Engineer: The surface this nanobody covers is a helical face of an EscE/YscE/SsaE family type III secretion needle co-chaperone, where hydrophobic side chains lie among charged ones.

Target sequence: MTDKSKNDENIHLSTIEEQLIEDKDGSYRDQLLSQLFSEASRLKGLKDQGAAPEDFSKIDSLLTAVVAAMEVVDKSWKQHHGQSKA

Starting nanobody: QVQLQESGGGLVQAGGSLRLSCAASGRDVSDDAMGWYRQAPGKEREFVATIFSSGATFYADSVKGRFTISRDNAKNTVYLQMNSLKPEDTAVYYCAAATFRIGILADLEEQYRYWGQGTQVTVSS

A model of the two together, with the target as the first chain:
């Protein structure tokens, strides 16, 4: 029998949503936001260091997507858990 | 019209504490990310802390462990508790509100739609 499992690399996007739903203390939310915040800071730094002009549009598009992802994580968590103590 | 009003600044000795307040009016800010920024004379404005609508918080490395951002949505107010103050913390502190609904070029100031007037914090050695 040929081994099809080697080529079946599933990325379960619902896993992130499930983890946010089960994330009662906000640890997973904080992990995701920390990673996204770091990526936003990295992209801003690349732009500020004078990246080539042809790359500015690409960097801006990536930064927009990262900021949007932060909002989705934040609002999705709040929708399921309300507000954590900060 | 939306207004952010900072208060609580002043003169304090090194090692002391202050609590800044940012009262919002004209808009319920409970769904906004709120932040504190500061600017010392001759320096660029720098990030201090942010609190997301869910309650998640982030801090600049220079203030971690000493500053705490919090919010009271019933009062439409955000706070910055500043402990173990150092002369390097001397600056004008600004409150800002971000609405992520506005498309953002990679400029931090465009991320925050509303800014307060600022409150002076002076830490003497």
């Amino acid at each position: 029998m040929t081994d099809k499992s080697k080529n079946d690399e599933n990325i379960h996007l619902s896993t992130i949503e499930e983890q946010l739903i089960e994330d009662k203390d906000g640890s997973y939310r904080d992990q995701l936001l920390s990673q996204l915040f770091s990526e936003a800071s990295r992209l801003k730094g690349l732009k500020d260091q004078g990246a080539a002009p042809e790359d500015f549009s690409k960097i801006d598009s990536l930064l927009t997507a990262v900021v949007a992802a932060m909002e989705v994580v934040d609002k999705s968590w709040k929708q399921h858990h309300g507000q954590s103590k900060a | 019209q939306v207004q952010l009003q900072e208060s609580g600044g002043g003169l304090v000795q090194a090692g002391g504490s202050l609590r800044l307040s940012c009262a919002a009016s004209g808009r319920d800010v409970s769904d906004d990310a709120m932040g504190w920024y500061r600017q010392a004379p001759g320096k660029e404005r720098e990030f201090v802390a942010t609190i997301f609508s869910s309650g998640a918080t982030f801090y600049a490395d220079s203030v971690k462990g000493r500053f705490t951002i919090s919010r009271d949505n019933a009062k439409n107010t955000v706070y910055l508790q500043m402990n173990s103050l150092k002369p390097e913390d001397t600056a004008v502190y600004y409150c800002a509100a971000a609405t992520f609904r506005i498309g953002i070029l990679a400029d931090l100031e465009e991320q925050y739609r509303y800014w307060g007037q600022g409150t002076q914090v002076t830490v003497s050695s």

Analyst: All structures and binding effects here are computed predictions, not laboratory measurements. Numbering runs sequentially along each chain, without an antibody scheme.

Engineer: Is binding enhanced by the CDR2 replacements F52N, S54Y and A56E?

Analyst: No, predicted binding is greatly diminished. Originally, binder Phe52 rests on target Leu33, Met70 and Asp74, Ser54 hydrogen-bonds to target Arg29 and Asp74, and Ala56 meets that arginine. The variant has no reliable placement, so its contacts are unknown.

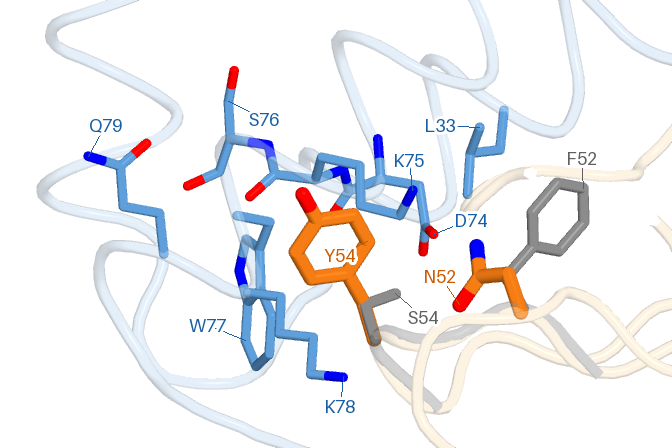
S54Y and F52N on the earlier pose near target Leu33, Asp74 and Trp77, with old side chains gray, new ones orange and target residues blue. Each close-up shows one of several predicted models, with close polar atoms joined by dashes; the text goes by what most predictions agree on, which may be fewer bonds.

Engineer: Consider F52R, F58I and A106Y. Do they raise, lower or preserve binding?

Analyst: They lower predicted binding sharply. Binder Phe52 and Phe58 both cover target Leu33 in the starting design, while Ala106 has no steady partner. No convincing complex emerges, perhaps because that cover is disrupted.

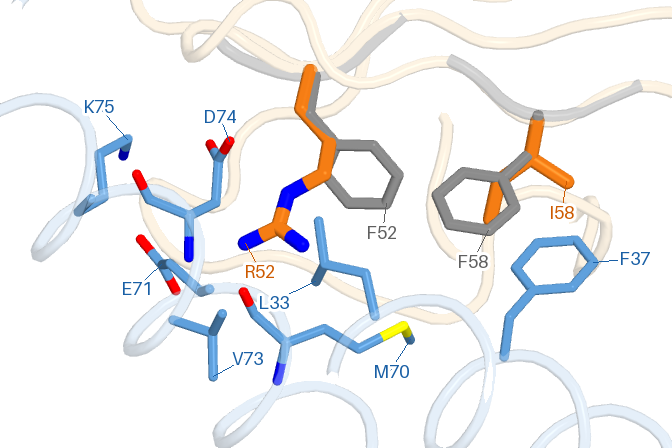
F52R and F58I on the earlier pose, near target Leu33, Phe37 and Met70.

Engineer: Is S54Y alone likely to be harmful?

Analyst: Yes, it is predicted to be very harmful. Binder Ser54 fits against target Asp74 and Trp77, and with tyrosine the pose becomes uncertain. The site probably needs a small hydrogen-bonding side chain.

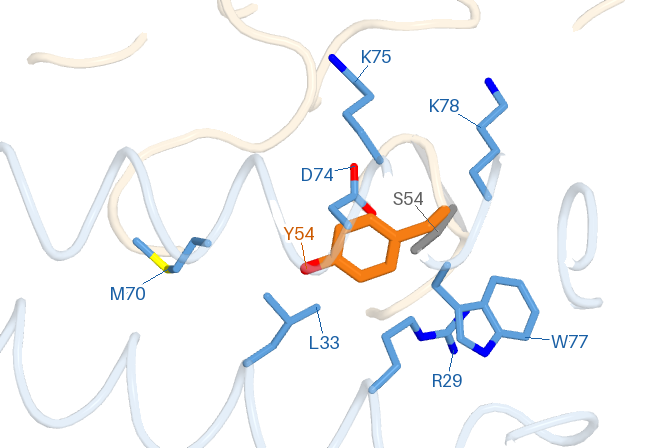
S54Y on the earlier pose, near target Arg29, Asp74 and Trp77.

Engineer: Is binding enhanced by S54Q, A56L and A106E?

Analyst: No, it is much diminished in the model, with no dependable pose. Enlarging binder Ser54 and Ala56 may crowd CDR2 against target Arg29, though this step isolates no replacement.

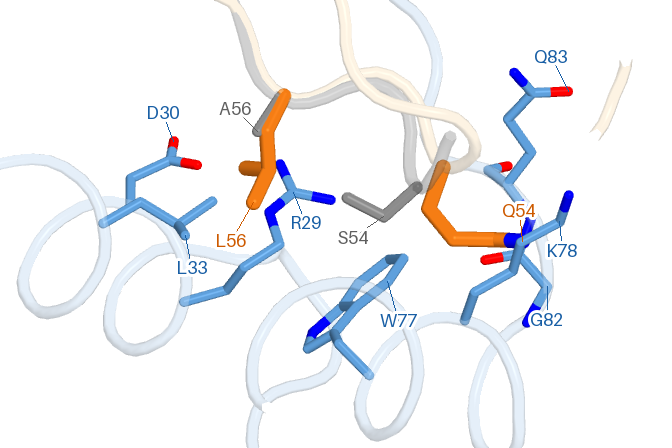
S54Q and A56L on the earlier pose, near target Arg29, Asp30 and Trp77.

Engineer: Take S30D, G55L and L108D. Does binding rise, fall or hold?

Analyst: It is predicted to fall. Binder Asp30 gains a salt bridge to target Lys78, but binder Asp31 loses its own. The pose shifts, Leu55 lacks glycine's faint contacts, and Ser54 loses a hydrogen bond to target Arg29. Binder position 108 stays unengaged.

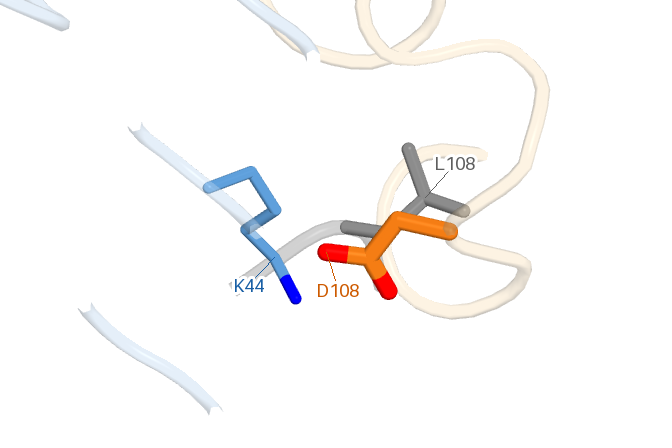
L108D with target Lys44.

Engineer: Is S53Y likely to hurt?

Analyst: Yes, the prediction is weaker binding. Binder Ser53 hydrogen-bonds to target Asp74 and Gln83, whereas tyrosine finds no stable partner. The nanobody shifts, and CDR1 loses its bonds to target Lys78, suggesting that the ring does not fit.

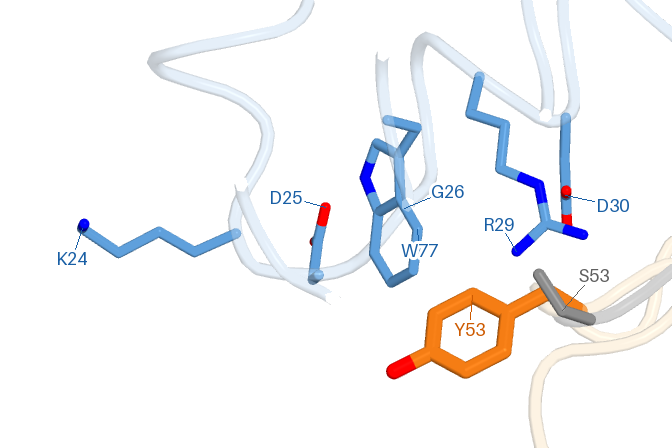
S53Y near target Arg29, Asp30 and Trp77, with the old binder laid onto the new pose.

Engineer: Does D31W enhance binding?

Analyst: No, modelled binding is diminished. The tryptophan lies against target Lys75, Lys78 and Gln79 but gives up the salt bridge to Lys78, and binder Ser54 loses a hydrogen bond to target Arg29 as the pose shifts. Aspartate seems better suited to this positive patch.

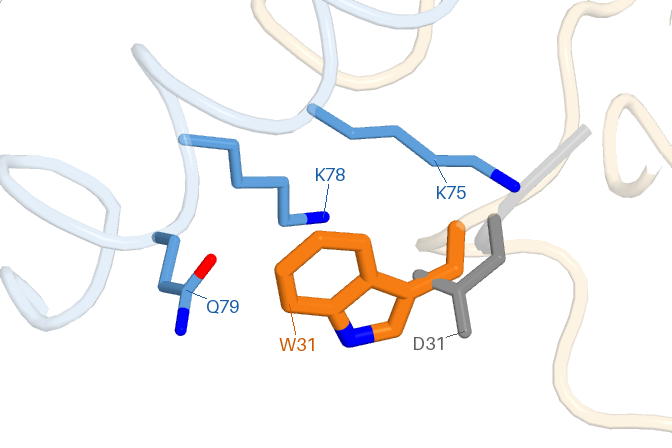
D31W with target Lys75, Lys78 and Gln79.

Engineer: Consider F58W, A106Y and Q111I. Which way does binding go?

Analyst: Down, in the prediction. The pose shifts, and binder position 58 trades target Leu33 and Ser34 for Phe37. Tyr106 newly reaches target Lys47 and Asp60, Ile111 firms up a marginal contact with target Val67, and binder Asp107 pairs with target Lys44. These gains leave the decline unexplained.

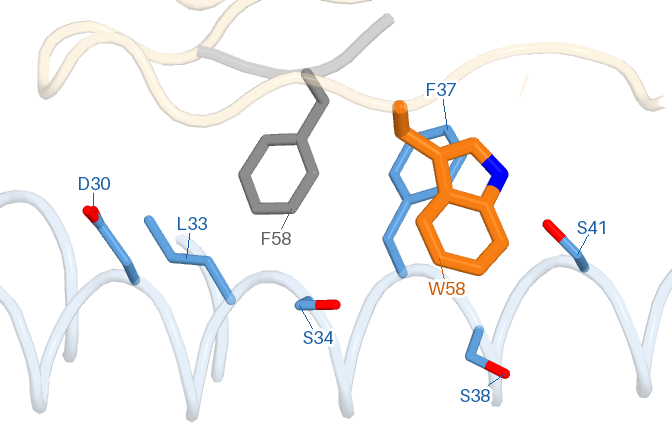
F58W with target Leu33, Ser34 and Phe37.

Engineer: Are G55I, A56D and F58K likely to be harmful?

Analyst: Yes, the expected harm is large, and no trustworthy pose remains. Charges replace the binder's nonpolar contacts with target Arg29 and Leu33, and losing Gly55 may strain the CDR2 turn. Either could contribute.

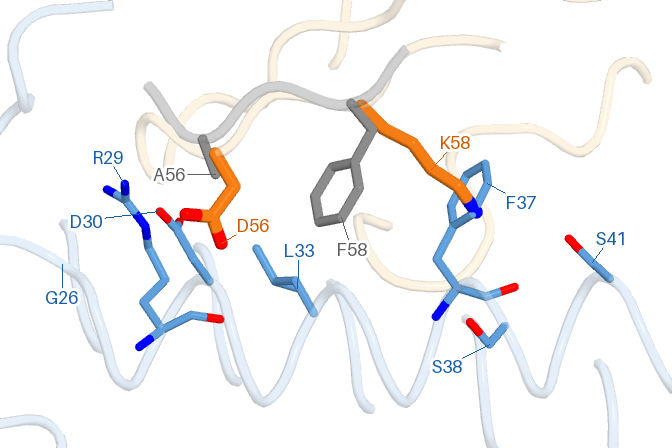
F58K and A56D on the earlier pose, near target Arg29, Asp30 and Leu33.

Engineer: Is binding enhanced by S54R, L105M and A106R?

Analyst: No, computed binding is diminished. The nanobody sits differently, its position 54 leaving target Asp74 and Trp77 for Asp25, Gly26 and Asp30. Binder positions 105 and 106, previously unengaged, only graze the target. Arginine may be too long for the serine's niche.

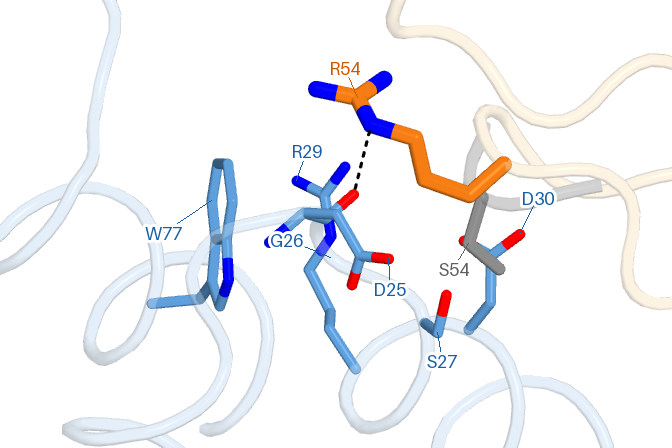
S54R near target Asp25, Gly26 and Asp30, with the old binder laid onto the new pose.

Engineer: Do A56L, T57Y and F100Y raise, lower or preserve binding?

Analyst: They lower it greatly in the model. Beforehand, binder Ala56 meets target Arg29, Phe100 meets target Val67 and Glu71, and Thr57 has no lasting contact. The variant cannot be placed reliably, so the cause is unclear.

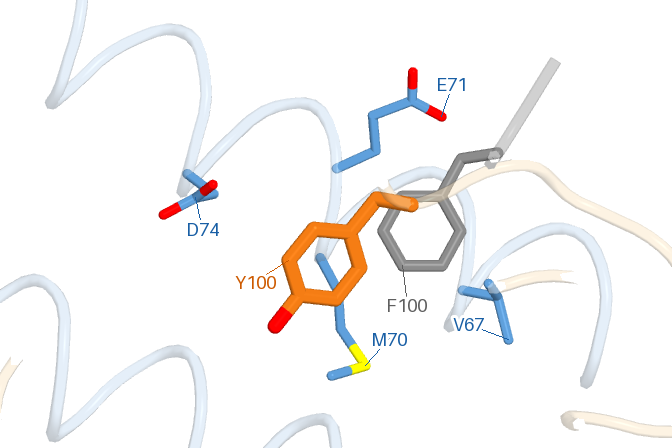
F100Y with target Val67, Met70, Glu71 and Asp74.

Engineer: Would S30N, F52G and S53T harm binding?

Analyst: Yes, they are predicted to. Binder Asn30 and Thr53 retain hydrogen bonds to target Lys78 and Asp74 respectively, but Gly52 leaves target Leu33 and Met70. Binder Phe58 and Phe100 move onto that methionine, apparently without compensating for the missing ring.

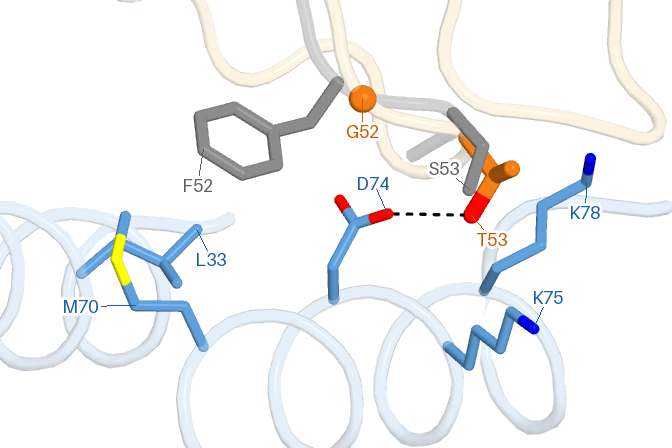
S53T and F52G with target Leu33, Met70 and Asp74.

Engineer: The running best is still the starting design. Is binding enhanced by A56T, F58L and I104L?

Analyst: Yes, predicted binding is enhanced, and this becomes the running best. Where alanine merely rests on target Arg29, Thr56 hydrogen-bonds to target Arg29 and Asp30 and touches Leu33. Binder Leu58 keeps target Ser34 and exchanges Leu33 for Phe37, while position 104 remains unengaged. The added hydrogen bonds plausibly help, but no replacement can take sole credit.

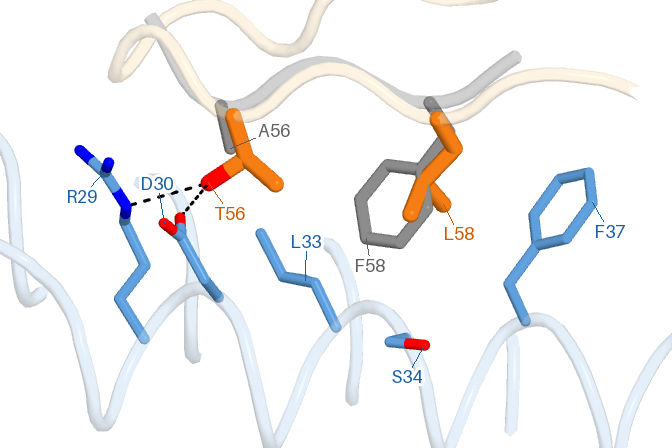
A56T and F58L with target Arg29, Asp30, Leu33, Ser34 and Phe37.

Engineer: Consider Y112N on that design. Does it raise, lower or preserve binding?

Analyst: It raises modelled binding and is carried forward. Neither side chain contacts the target steadily, so the effect is presumably indirect, perhaps through CDR3's shape. In the shifted pose, binder Phe100 gains target Phe37 and Met70, and binder Arg101 forms a salt bridge with target Glu71.

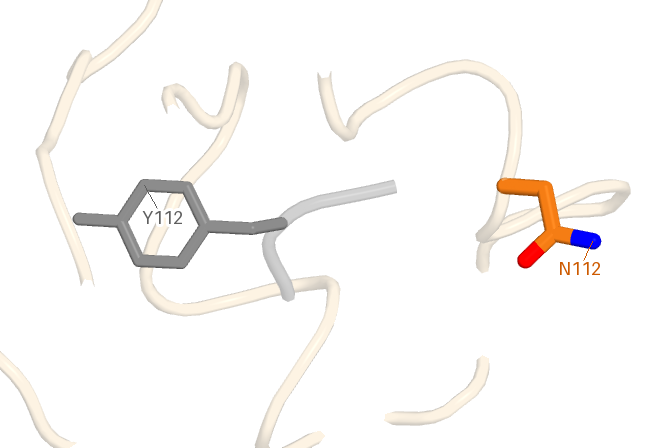
Y112N with the old binder laid onto the new pose and no target residue near enough to draw.

Engineer: Are D31E, F52Y and L104N likely to be harmful?

Analyst: Yes, severely so in the prediction, and the running best stands. In a different pose, binder Glu31 lacks the salt bridge to target Lys78, and Tyr52 leaves target Met70 and Asp74 for Asp30 and Ser34. Binder Leu104 by now lies against target Lys44 and Val67, contacts that the polar asparagine loses.

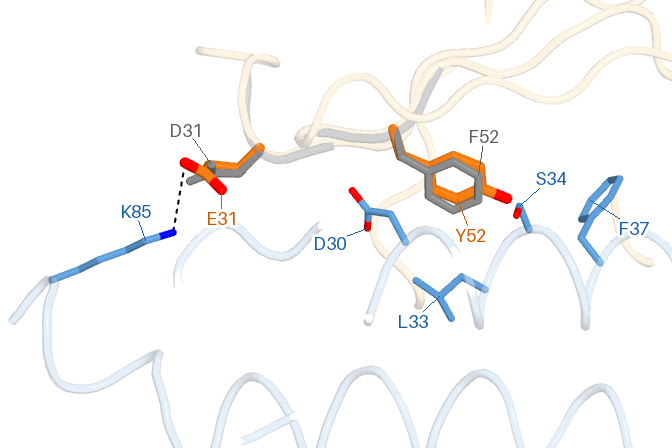
F52Y and D31E near target Asp30, Leu33 and Lys85, with the old binder laid onto the new pose.

Engineer: Is binding enhanced by F100L, G103I and L104F?

Analyst: Yes, computed binding is enhanced, and these replacements are kept. Binder Phe104 retains target Lys44 and Val67 and adds Phe37, Ala40, Leu63 and Met70. Leu100 holds target Phe37 and Met70 but releases Val67, Ile103 just brushes target Lys44, and binder Thr50 gains target Phe37. The ring at 104 may fill this hydrophobic patch better, though its contribution is not isolated.

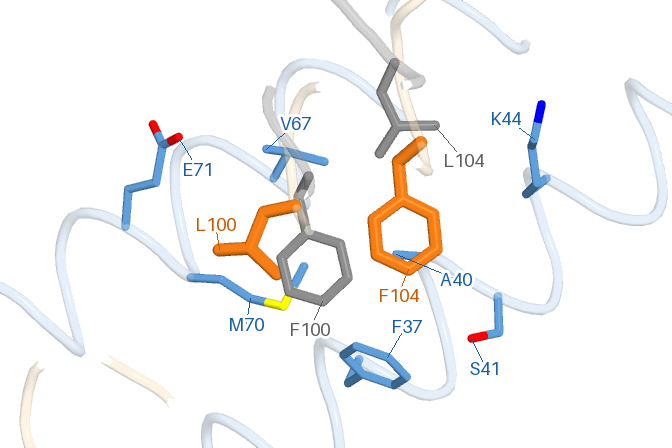
L104F and F100L with target Phe37, Ala40, Lys44, Val67 and Met70.

Engineer: Consider F52W, S53G and T56L in CDR2. Do they raise, lower or preserve binding?

Analyst: They lower predicted binding steeply and are not kept. In the running best, binder Phe52 covers target Leu33 and Met70, binder Ser53 hydrogen-bonds to target Asp74, and binder Thr56 to target Arg29 and Asp30. The variant's placement is uncertain. The larger ring may crowd its site, and neither glycine nor leucine offers a side-chain hydrogen bond, but these effects cannot be separated.

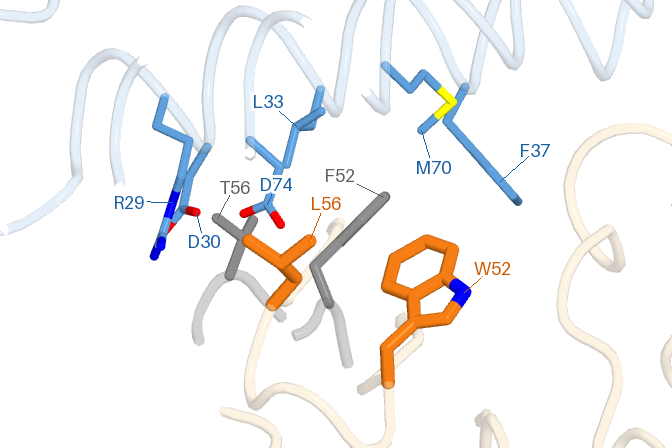
T56L and F52W with target Arg29, Asp30, Leu33, Met70 and Asp74.

Engineer: Which design comes out best overall?

Analyst: The one carrying A56T, F58L, F100L, G103I, I104F and Y112N. It is predicted to bind far better than the start, with a confidently modelled interface.

Final sequence: QVQLQESGGGLVQAGGSLRLSCAASGRDVSDDAMGWYRQAPGKEREFVATIFSSGTTLYADSVKGRFTISRDNAKNTVYLQMNSLKPEDTAVYYCAAATLRIIFLADLEEQNRYWGQGTQVTVSS

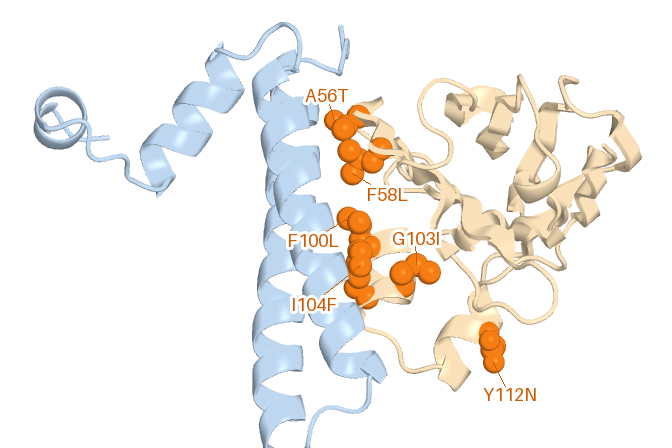
The final complex, with the target pale blue, the binder pale orange and side chains that differ from the start as orange spheres.

Engineer: What does this target want from a binder?

Analyst: The predictions favor hydrophobic cover bordered by compact polar contacts. Binder Phe52 covers target Leu33 and Met70, while Phe47, Thr50, Leu58 and Leu100 gather around target Phe37. Binder Phe104 and Leu105 extend that cover to target Leu63 and Val67.

At the border, they favor small serines at binder 53 and 54 for target Asp74, and threonine at 56 for target Arg29 and Asp30. Binder Asp31 and Arg101 supply opposite charges for target Lys78 and Glu71. Away from the interface, asparagine is preferred to tyrosine at binder 112.

They disfavor bulk at binder 53 or 54 and tryptophan at 31. Every variant replacing Phe52 or Gly55, or putting leucine or an acid at 56, also fares worse, although those replacements always come with others.